Designing a minibinder for bacterial ClpS

The target is ClpS, the bacterial adapter protein that delivers substrates to the ATP-dependent Clp protease.

Target sequence: MTITRSEFEYELRELETQPTLKEPGLFQVIMHNDDFTPMEFVVTVLELFFGMERVKAMSVMHEVHAHGRASCGAYSRDVAETKIDQVIEYARRHDHPLLCSVEAL

Starting binder, 68 residues: SEFEEARIRFRAKLRELLEEFAEELEEMIEEGESSAVKNAAIDETLEEANEQLEDYKEEVKEIEERLQ

Computed backbone of the complex, before any changes:
Amino acid sequence: MTITRSEFEYELRELETQPTLKEPGLFQVIMHNDDFTPMEFVVTVLELFFGMERVKAMSVMHEVHAHGRASCGAYSRDVAETKIDQVIEYARRHDHPLLCSVEAL
Amino acid sequence: SEFEEARIRFRAKLRELLEEFAEELEEMIEEGESSAVKNAAIDETLEEANEQLEDYKEEVKEIEERLQ
Repeated sequence: MTITRSEFEYELRELETQPTLKEPGLFQVIMHNDDFTPMEFVVTVLELFFGMERVKAMSVMHEVHAHGRASCGAYSRDVAETKIDQVIEYARRHDHPLLCSVEAL
Repeated sequence: SEFEEARIRFRAKLRELLEEFAEELEEMIEEGESSAVKNAAIDETLEEANEQLEDYKEEVKEIEERLQ
């Protein structure tokens, strides 16, 4: 199935007029390193909340460890904030201090 | 401090493990290894990383006990 230009433009307008989409720009979710969250848990979070395959998730986890932070993806502001809330809630339920933040692109 | 020395040793050992595995994983990708083979290698590396983390946590606990 292919999406026509008209369908794409329609979908974009719908998103811009929805009450939940006030800032259509892109935002990054940034994951931050810590010394206590198990690396398997980080990989699981990247797979579960950011849709990464395991190889990609491993690569991003390594980047977090090596550089102190890494981007988990780019999203609308509302989606990025929702993902951060979900990740933090999930991490705290498992007693991990894992932290994510949002940055504008 | 004794805590900072333990942390430095842990981070150095973990960096070595992850950097070595990153090279291995890149080679597996270039060689076209199956996802099953790559996932198994990832799981083994994560198991070793978890062992290093648990050793570090245990060392921190021992330091805390000695410092009252």

The site comprises target loop residues D35, F36, T37 and P38 and helical residues M39, E40, V43, R54, V55, M58, M61, H62 and H65. The binder faces it with two helices. Each candidate carries replacements in the parent, the best binder so far, and is judged against it. All structures and effects on binding here are computed estimates, not measurements.

1. What do L to N at position 18, L to S at 46 and K to Y at 57 do to predicted binding? Result: They weaken it. In the parent, L18 on helix 1 rests against target M61, H62 and H65. On helix 2, L46 covers target M39, E40, V43 and M58, while K57 grazes target F36. The candidate has no reliable pose, so its contacts are unknown, but polar groups probably suit the methionine-rich surface less well than leucines.

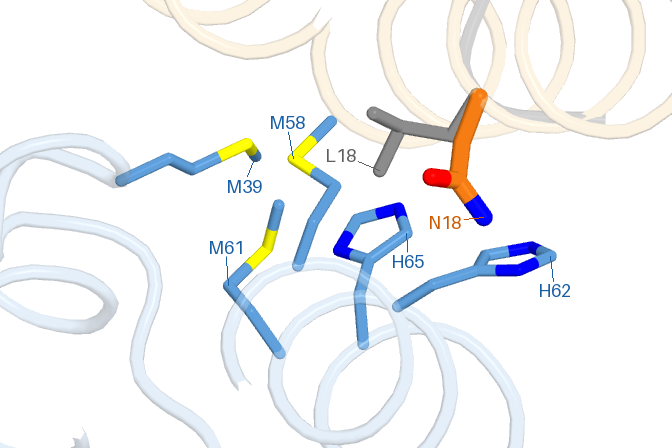
L to N at 18, overlaid on the parent's pose near target M39, M58, M61, H62 and H65, with the old side chain gray, the new one orange and target residues blue. Throughout, dashed lines are the polar contacts of just the one model drawn; the text counts only contacts that most of the models share.

2. What is the predicted binding outcome of R to H at position 15 with D to E at 43? Result: A reduction. Binder R15 only brushes target H65, and binder D43 forms a salt bridge with target R54. Glutamate keeps the charge but reaches farther, which might upset that pairing. With no dependable pose, the cause stays open.

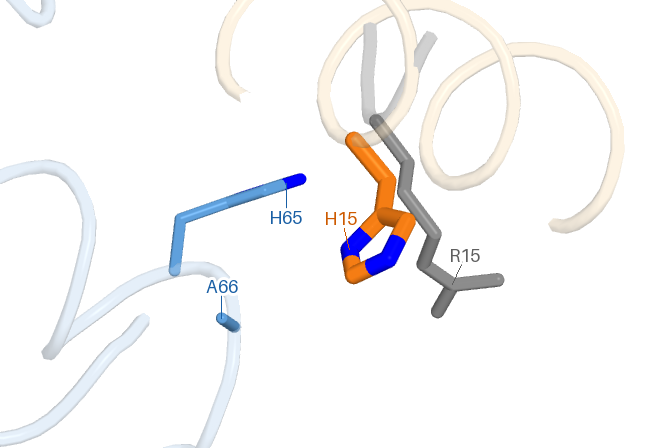
R to H at 15, overlaid on the parent's pose near target H65 and A66.

3. Do F to W at position 21 and L to K at 46 weaken or strengthen the modelled association? Result: They weaken it. The parent's F21 and L46 both lie against target M58, from different helices. Tryptophan needs more room, and lysine brings a charge to a largely nonpolar contact. Either could explain why the candidate finds no settled position.

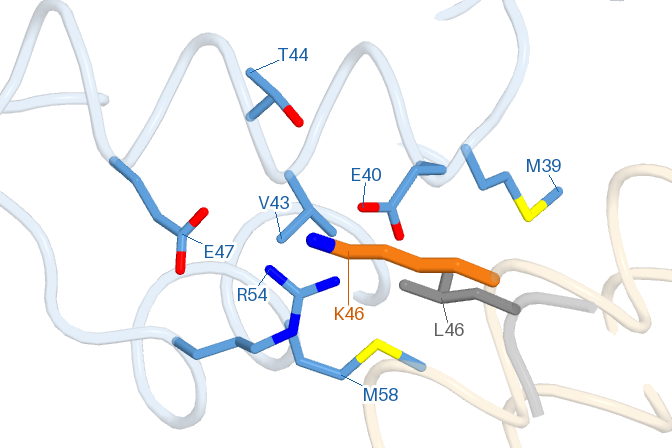
L to K at 46, overlaid on the parent's pose near target M39, E40, V43 and M58.

4. Evaluate the effect of F to K at position 10 and E to D at 20 on predicted affinity. Result: Affinity increases greatly. On helix 1, F10 hardly reaches target D35, whereas K10 lies against it and forms a salt bridge, joining binder R7 and R11 around that carboxylate. Position 20 has no lasting target contact before or after, and binder L14 loses touch with target H65. The new charge pair is the likeliest explanation, though it is not tested alone. Both replacements carry forward into the new parent.

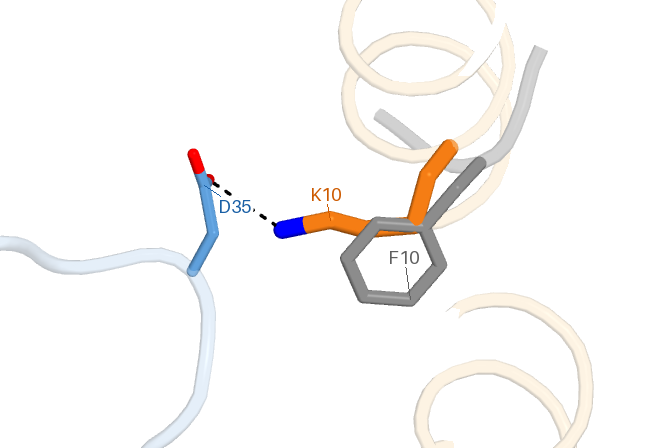
F to K at 10, beside target D35.

5. Suppose N to Y at position 39 and L to A at 46 are present. Is this predicted to be a poorer binder? Result: Yes, a much poorer one, with no trustworthy pose. Binder N39 leans on target R54, where a tyrosine ring may fit badly. Alanine cannot span the surface that L46 covers, from target M39 to M58. Like serine and lysine before it, it may be a poor substitute for leucine's nonpolar bulk.

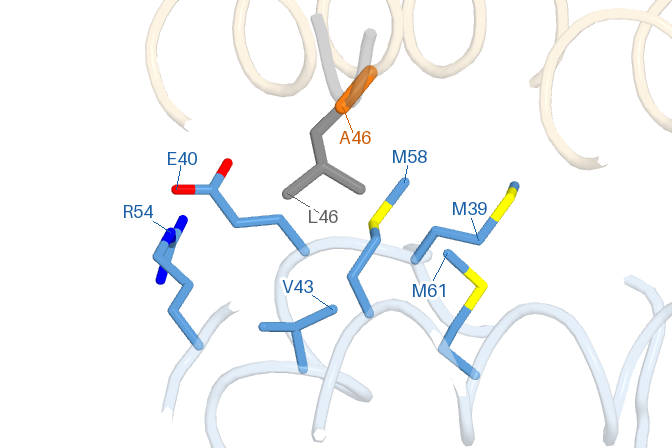
L to A at 46, overlaid on the parent's pose near target M39, E40, V43 and M58.

6. Where does a candidate with R to L at position 11, L to E at 18 and K to E at 57 land in predicted binding? Result: Far below the parent. Leucine cannot keep R11's salt bridge to target D35. Glutamate at 18 puts a charge where the parent now contacts target M39 as well as M61, H62 and H65. K57, which in this parent lies along target F36 and hydrogen-bonds to its backbone, loses its donor group. No clear pose emerges to distinguish these possible costs.

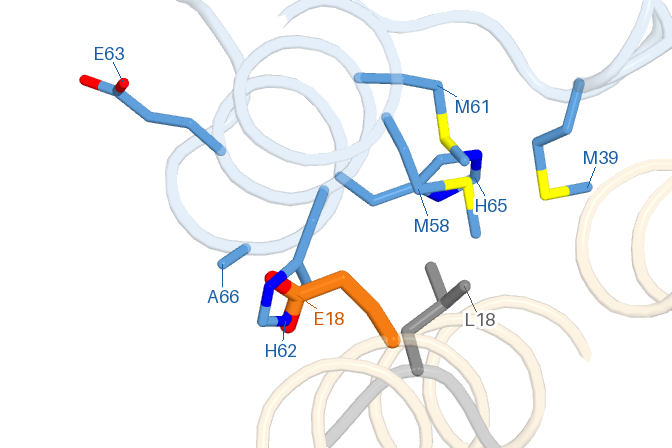
L to E at 18, overlaid on the parent's pose near target M39, M61, H62 and H65.

7. What do L to Y at position 18 and L to K at 53 do to modelled binding? Result: They weaken it sharply, leaving the binder's placement uncertain. Tyrosine may be too large for L18's place among the target's methionines and histidines. L53, on helix 2, sits against target F36 and P38, nonpolar rings that offer lysine no opposite charge.

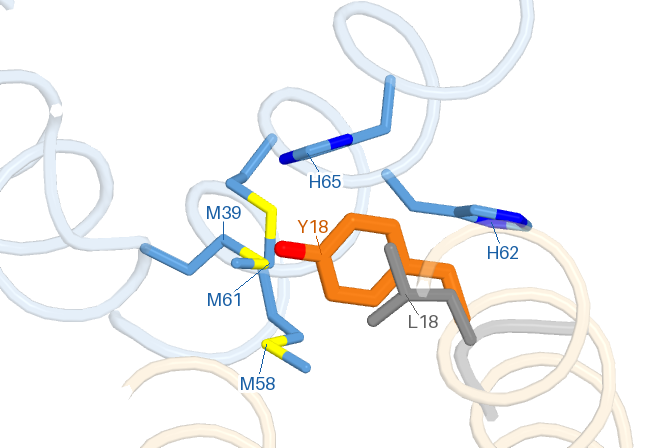
L to Y at 18, overlaid on the parent's pose near target M39, M61, H62 and H65.

8. What is the expected binding outcome of R to Y at position 11, L to M at 18 and N to L at 50? Result: A large reduction, without a reliable pose. Tyrosine gives up R11's charge pairing with target D35, and the parent's N50 only skims target P38. Methionine keeps position 18 nonpolar but lacks leucine's branching. That shape may matter, although the lost salt bridge could account for the drop by itself.

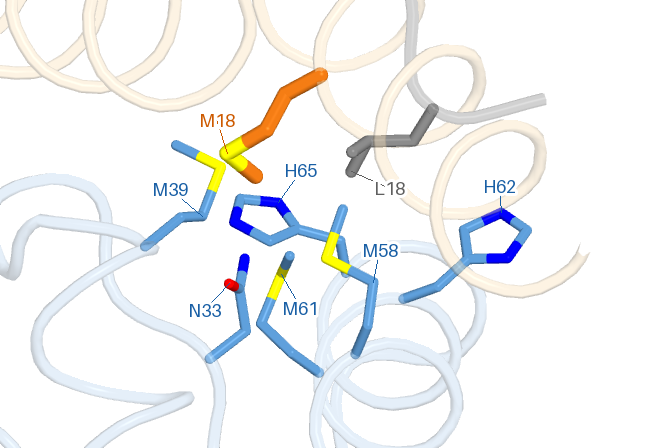
L to M at 18, overlaid on the parent's pose near target M39, M61, H62 and H65.

9. Do F to P at position 21 and I to F at 42 weaken or strengthen the predicted association? Result: They weaken it greatly, and no firm pose remains. Proline removes the ring that meets target M58 and is liable to kink helix 1. I42, on helix 2, fits against target R54, V55 and M58, where phenylalanine may be too bulky.

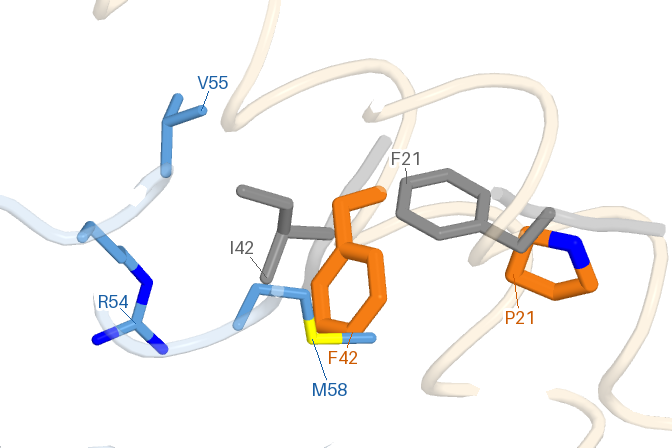
I to F at 42 and F to P at 21, overlaid on the parent's pose near target R54, V55 and M58.

10. Evaluate the effect of L to A at position 18, L to F at 53 and K to E at 57 on computed affinity. Result: Affinity falls steeply, and the pose is unresolved. Alanine probably leaves a gap where L18 meets target M39 and M61. The other replacements alter the contact with target F36, enlarging L53 and removing K57's hydrogen bond donor. Smaller, larger and polar residues at 18 have all accompanied losses, suggesting a close fit for leucine.

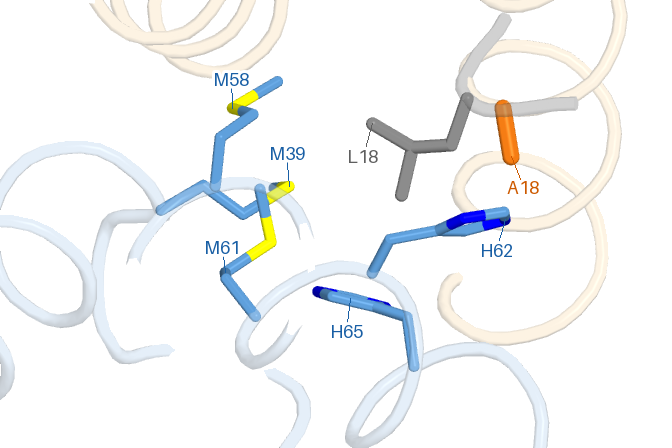
L to A at 18, overlaid on the parent's pose near target M39, M61, H62 and H65.

11. Suppose R to H at position 11 and N to E at 50 are present. Is a poorer binder expected? Result: Yes, a far poorer one, which cannot be placed with confidence. Histidine is shorter than arginine and mostly neutral, so it is unlikely to preserve the salt bridge to target D35. Glutamate adds a charge where N50 just brushes target P38, which may also contribute.

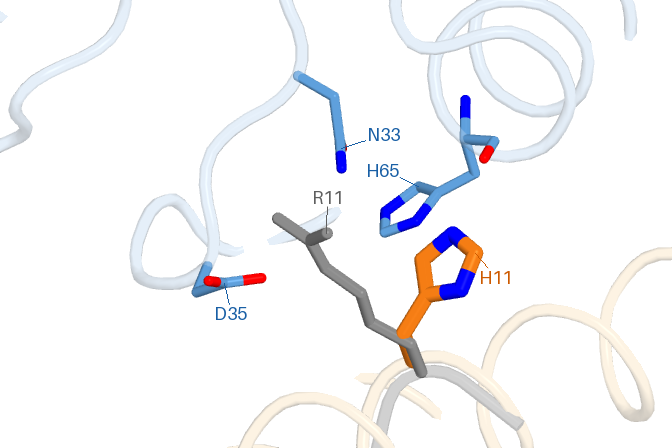
R to H at 11, overlaid on the parent's pose near target N33, D35 and H65.

12. Where do R to K at position 7, K to Q at 10 and D to S at 43 put predicted binding? Result: Well below the parent's, with no dependable pose. The parent's R7 and K10 pair with target D35, and its D43 with target R54. Lysine keeps the charge at 7, but glutamine and serine are neutral, so the candidate probably loses electrostatic support on both helices.

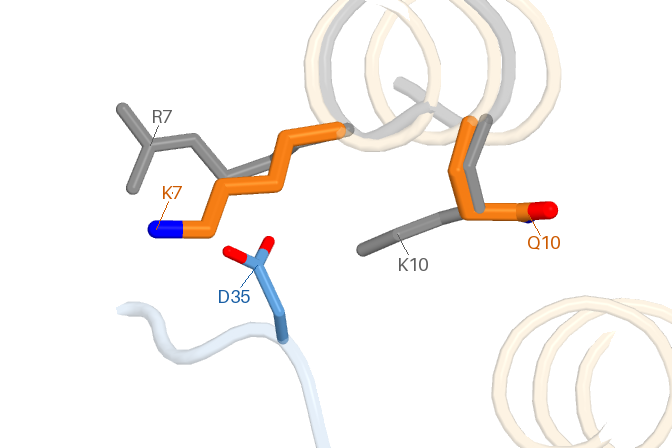
R to K at 7 and K to Q at 10, overlaid on the parent's pose near target D35.

13. What do I to M at position 42, N to I at 50 and K to M at 57 do to predicted binding? Result: They weaken it severely, and the pose becomes uncertain. Flexible methionine may match target R54, V55 and M58 less snugly than I42 does, and at 57 it cannot donate a hydrogen bond to the backbone of target F36. N50's faint contact with target P38 gives little clue to isoleucine's effect.

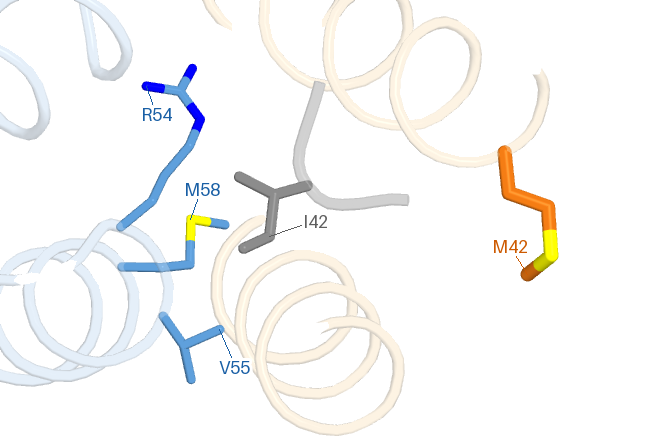
I to M at 42, overlaid on the parent's pose near target R54, V55 and M58.

14. What is the modelled binding outcome of L to E at position 14, Q to I at 52 and K to R at 61? Result: A large improvement. On helix 1, L14 contacts only target M39. E14 keeps that contact, lies against target H65 and hydrogen-bonds to it, despite coming close to the like charge of target D35. Binder K10 gains a hydrogen bond to that aspartate's backbone, while binder R7 loses its salt bridge. Positions 52 and 61, on helix 2, have no steady target contact in either design. The link to the histidine plausibly helps, with the binder's nearby positive charges offsetting repulsion, but no candidate isolates it. All three replacements enter the new parent.

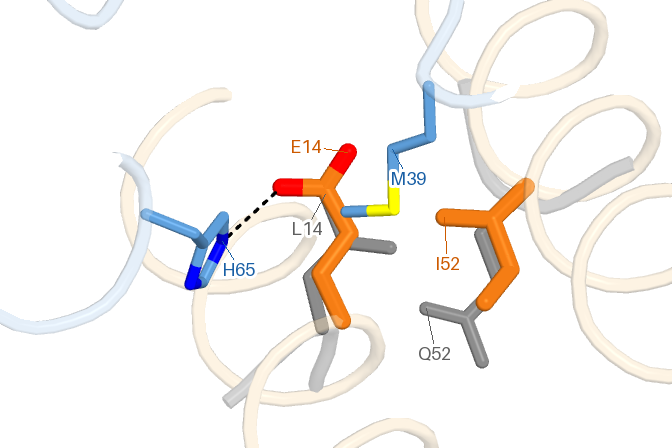
L to E at 14 and Q to I at 52, shown with target M39 and H65.

15. Do A to I at position 22, I to F at 42 and Y to H at 56 weaken or strengthen the expected association? Result: They weaken it markedly, yielding no reliable pose. Binder A22 grazes target H62 and may have little room to grow. Phenylalanine again risks crowding I42's contact with target R54, V55 and M58, while histidine offers target F36 a smaller, more polar ring than Y56 does.

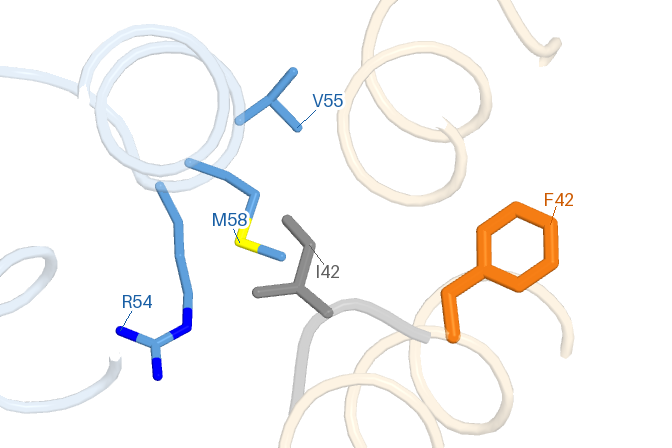
I to F at 42, overlaid on the parent's pose near target R54, V55 and M58.

16. Evaluate the effect of L to E at position 18 and I to E at 42 on predicted affinity. Result: Affinity drops sharply, with no settled pose. The parent's L18 covers target M39 and M61, and its I42 covers target V55 and M58. Burying carboxylates there probably costs more than pairing with target H65 or R54 could repay.

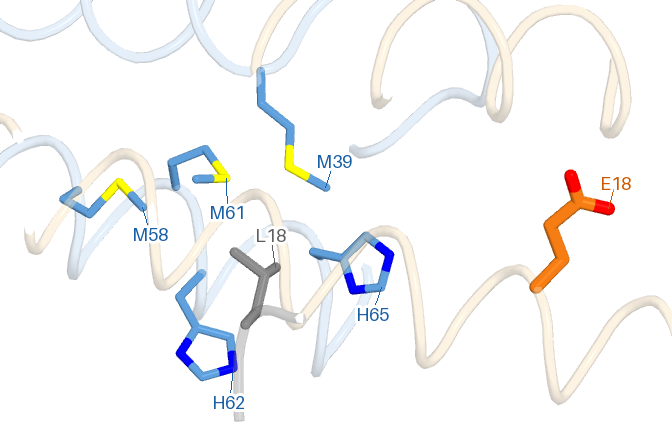
L to E at 18, overlaid on the parent's pose near target M39, M58, M61, H62 and H65.

17. Suppose R to M at position 11, R to I at 15 and A to V at 22 are present. Does the prediction show a poorer binder? Result: Yes, a much poorer one, whose placement is unclear. Binder R15 and A22 make only glancing contact with target H65 and H62, respectively. Methionine, like every other substitute tried at 11, lacks arginine's dependable positive charge, so losing the salt bridge to target D35 is a plausible cause.

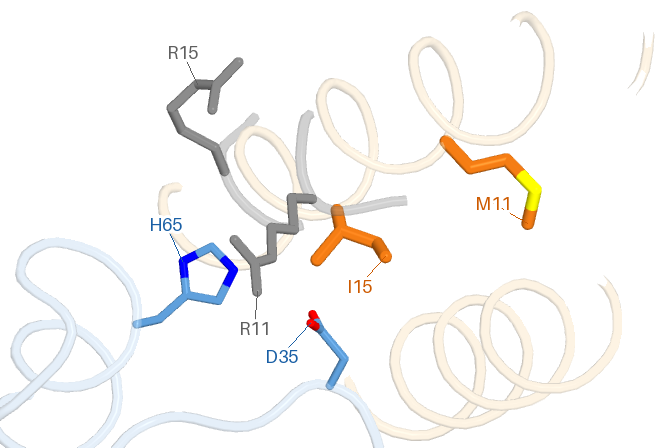
R to M at 11 and R to I at 15, overlaid on the parent's pose near target D35 and H65.

The best design is candidate 14, carrying K10, E14, D20, I52 and R61. It is predicted to bind far better than the starting binder, and its interface is modelled with confidence.

Final sequence: SEFEEARIRKRAKERELLEDFAEELEEMIEEGESSAVKNAAIDETLEEANEILEDYKEEVREIEERLQ

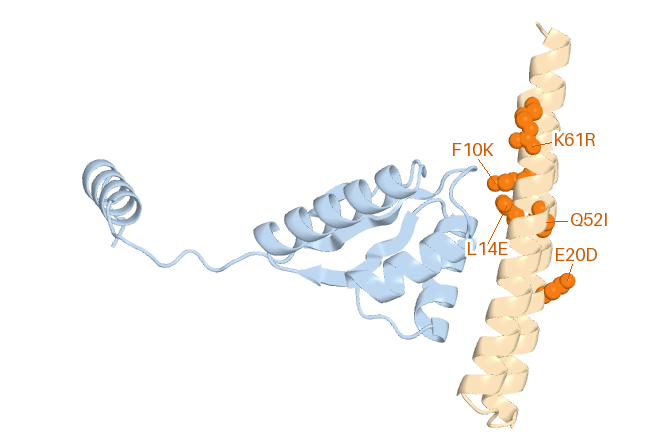
The final complex, with the target pale blue, the binder pale orange and side chains that differ from the start as orange spheres.

Because replacements always come in groups, what this target wants at any single position is an inference. The predictions favor positive side chains around target D35: binder K10 and R11 form salt bridges, with R7 alongside. They favor a hydrogen-bonding partner for target H65, supplied by binder E14, and an acidic partner for target R54, supplied by binder D43.

Across the methionine-rich center, the predictions favor keeping the binder's branched, nonpolar L18, I42 and L46, with F21 against target M58. Binder L53, Y56 and K57 cover target F36, with L53 also meeting target P38. They argue against charging, shrinking or enlarging the central nonpolar residues, placing proline within a helix, or giving up the positive charge at binder position 11.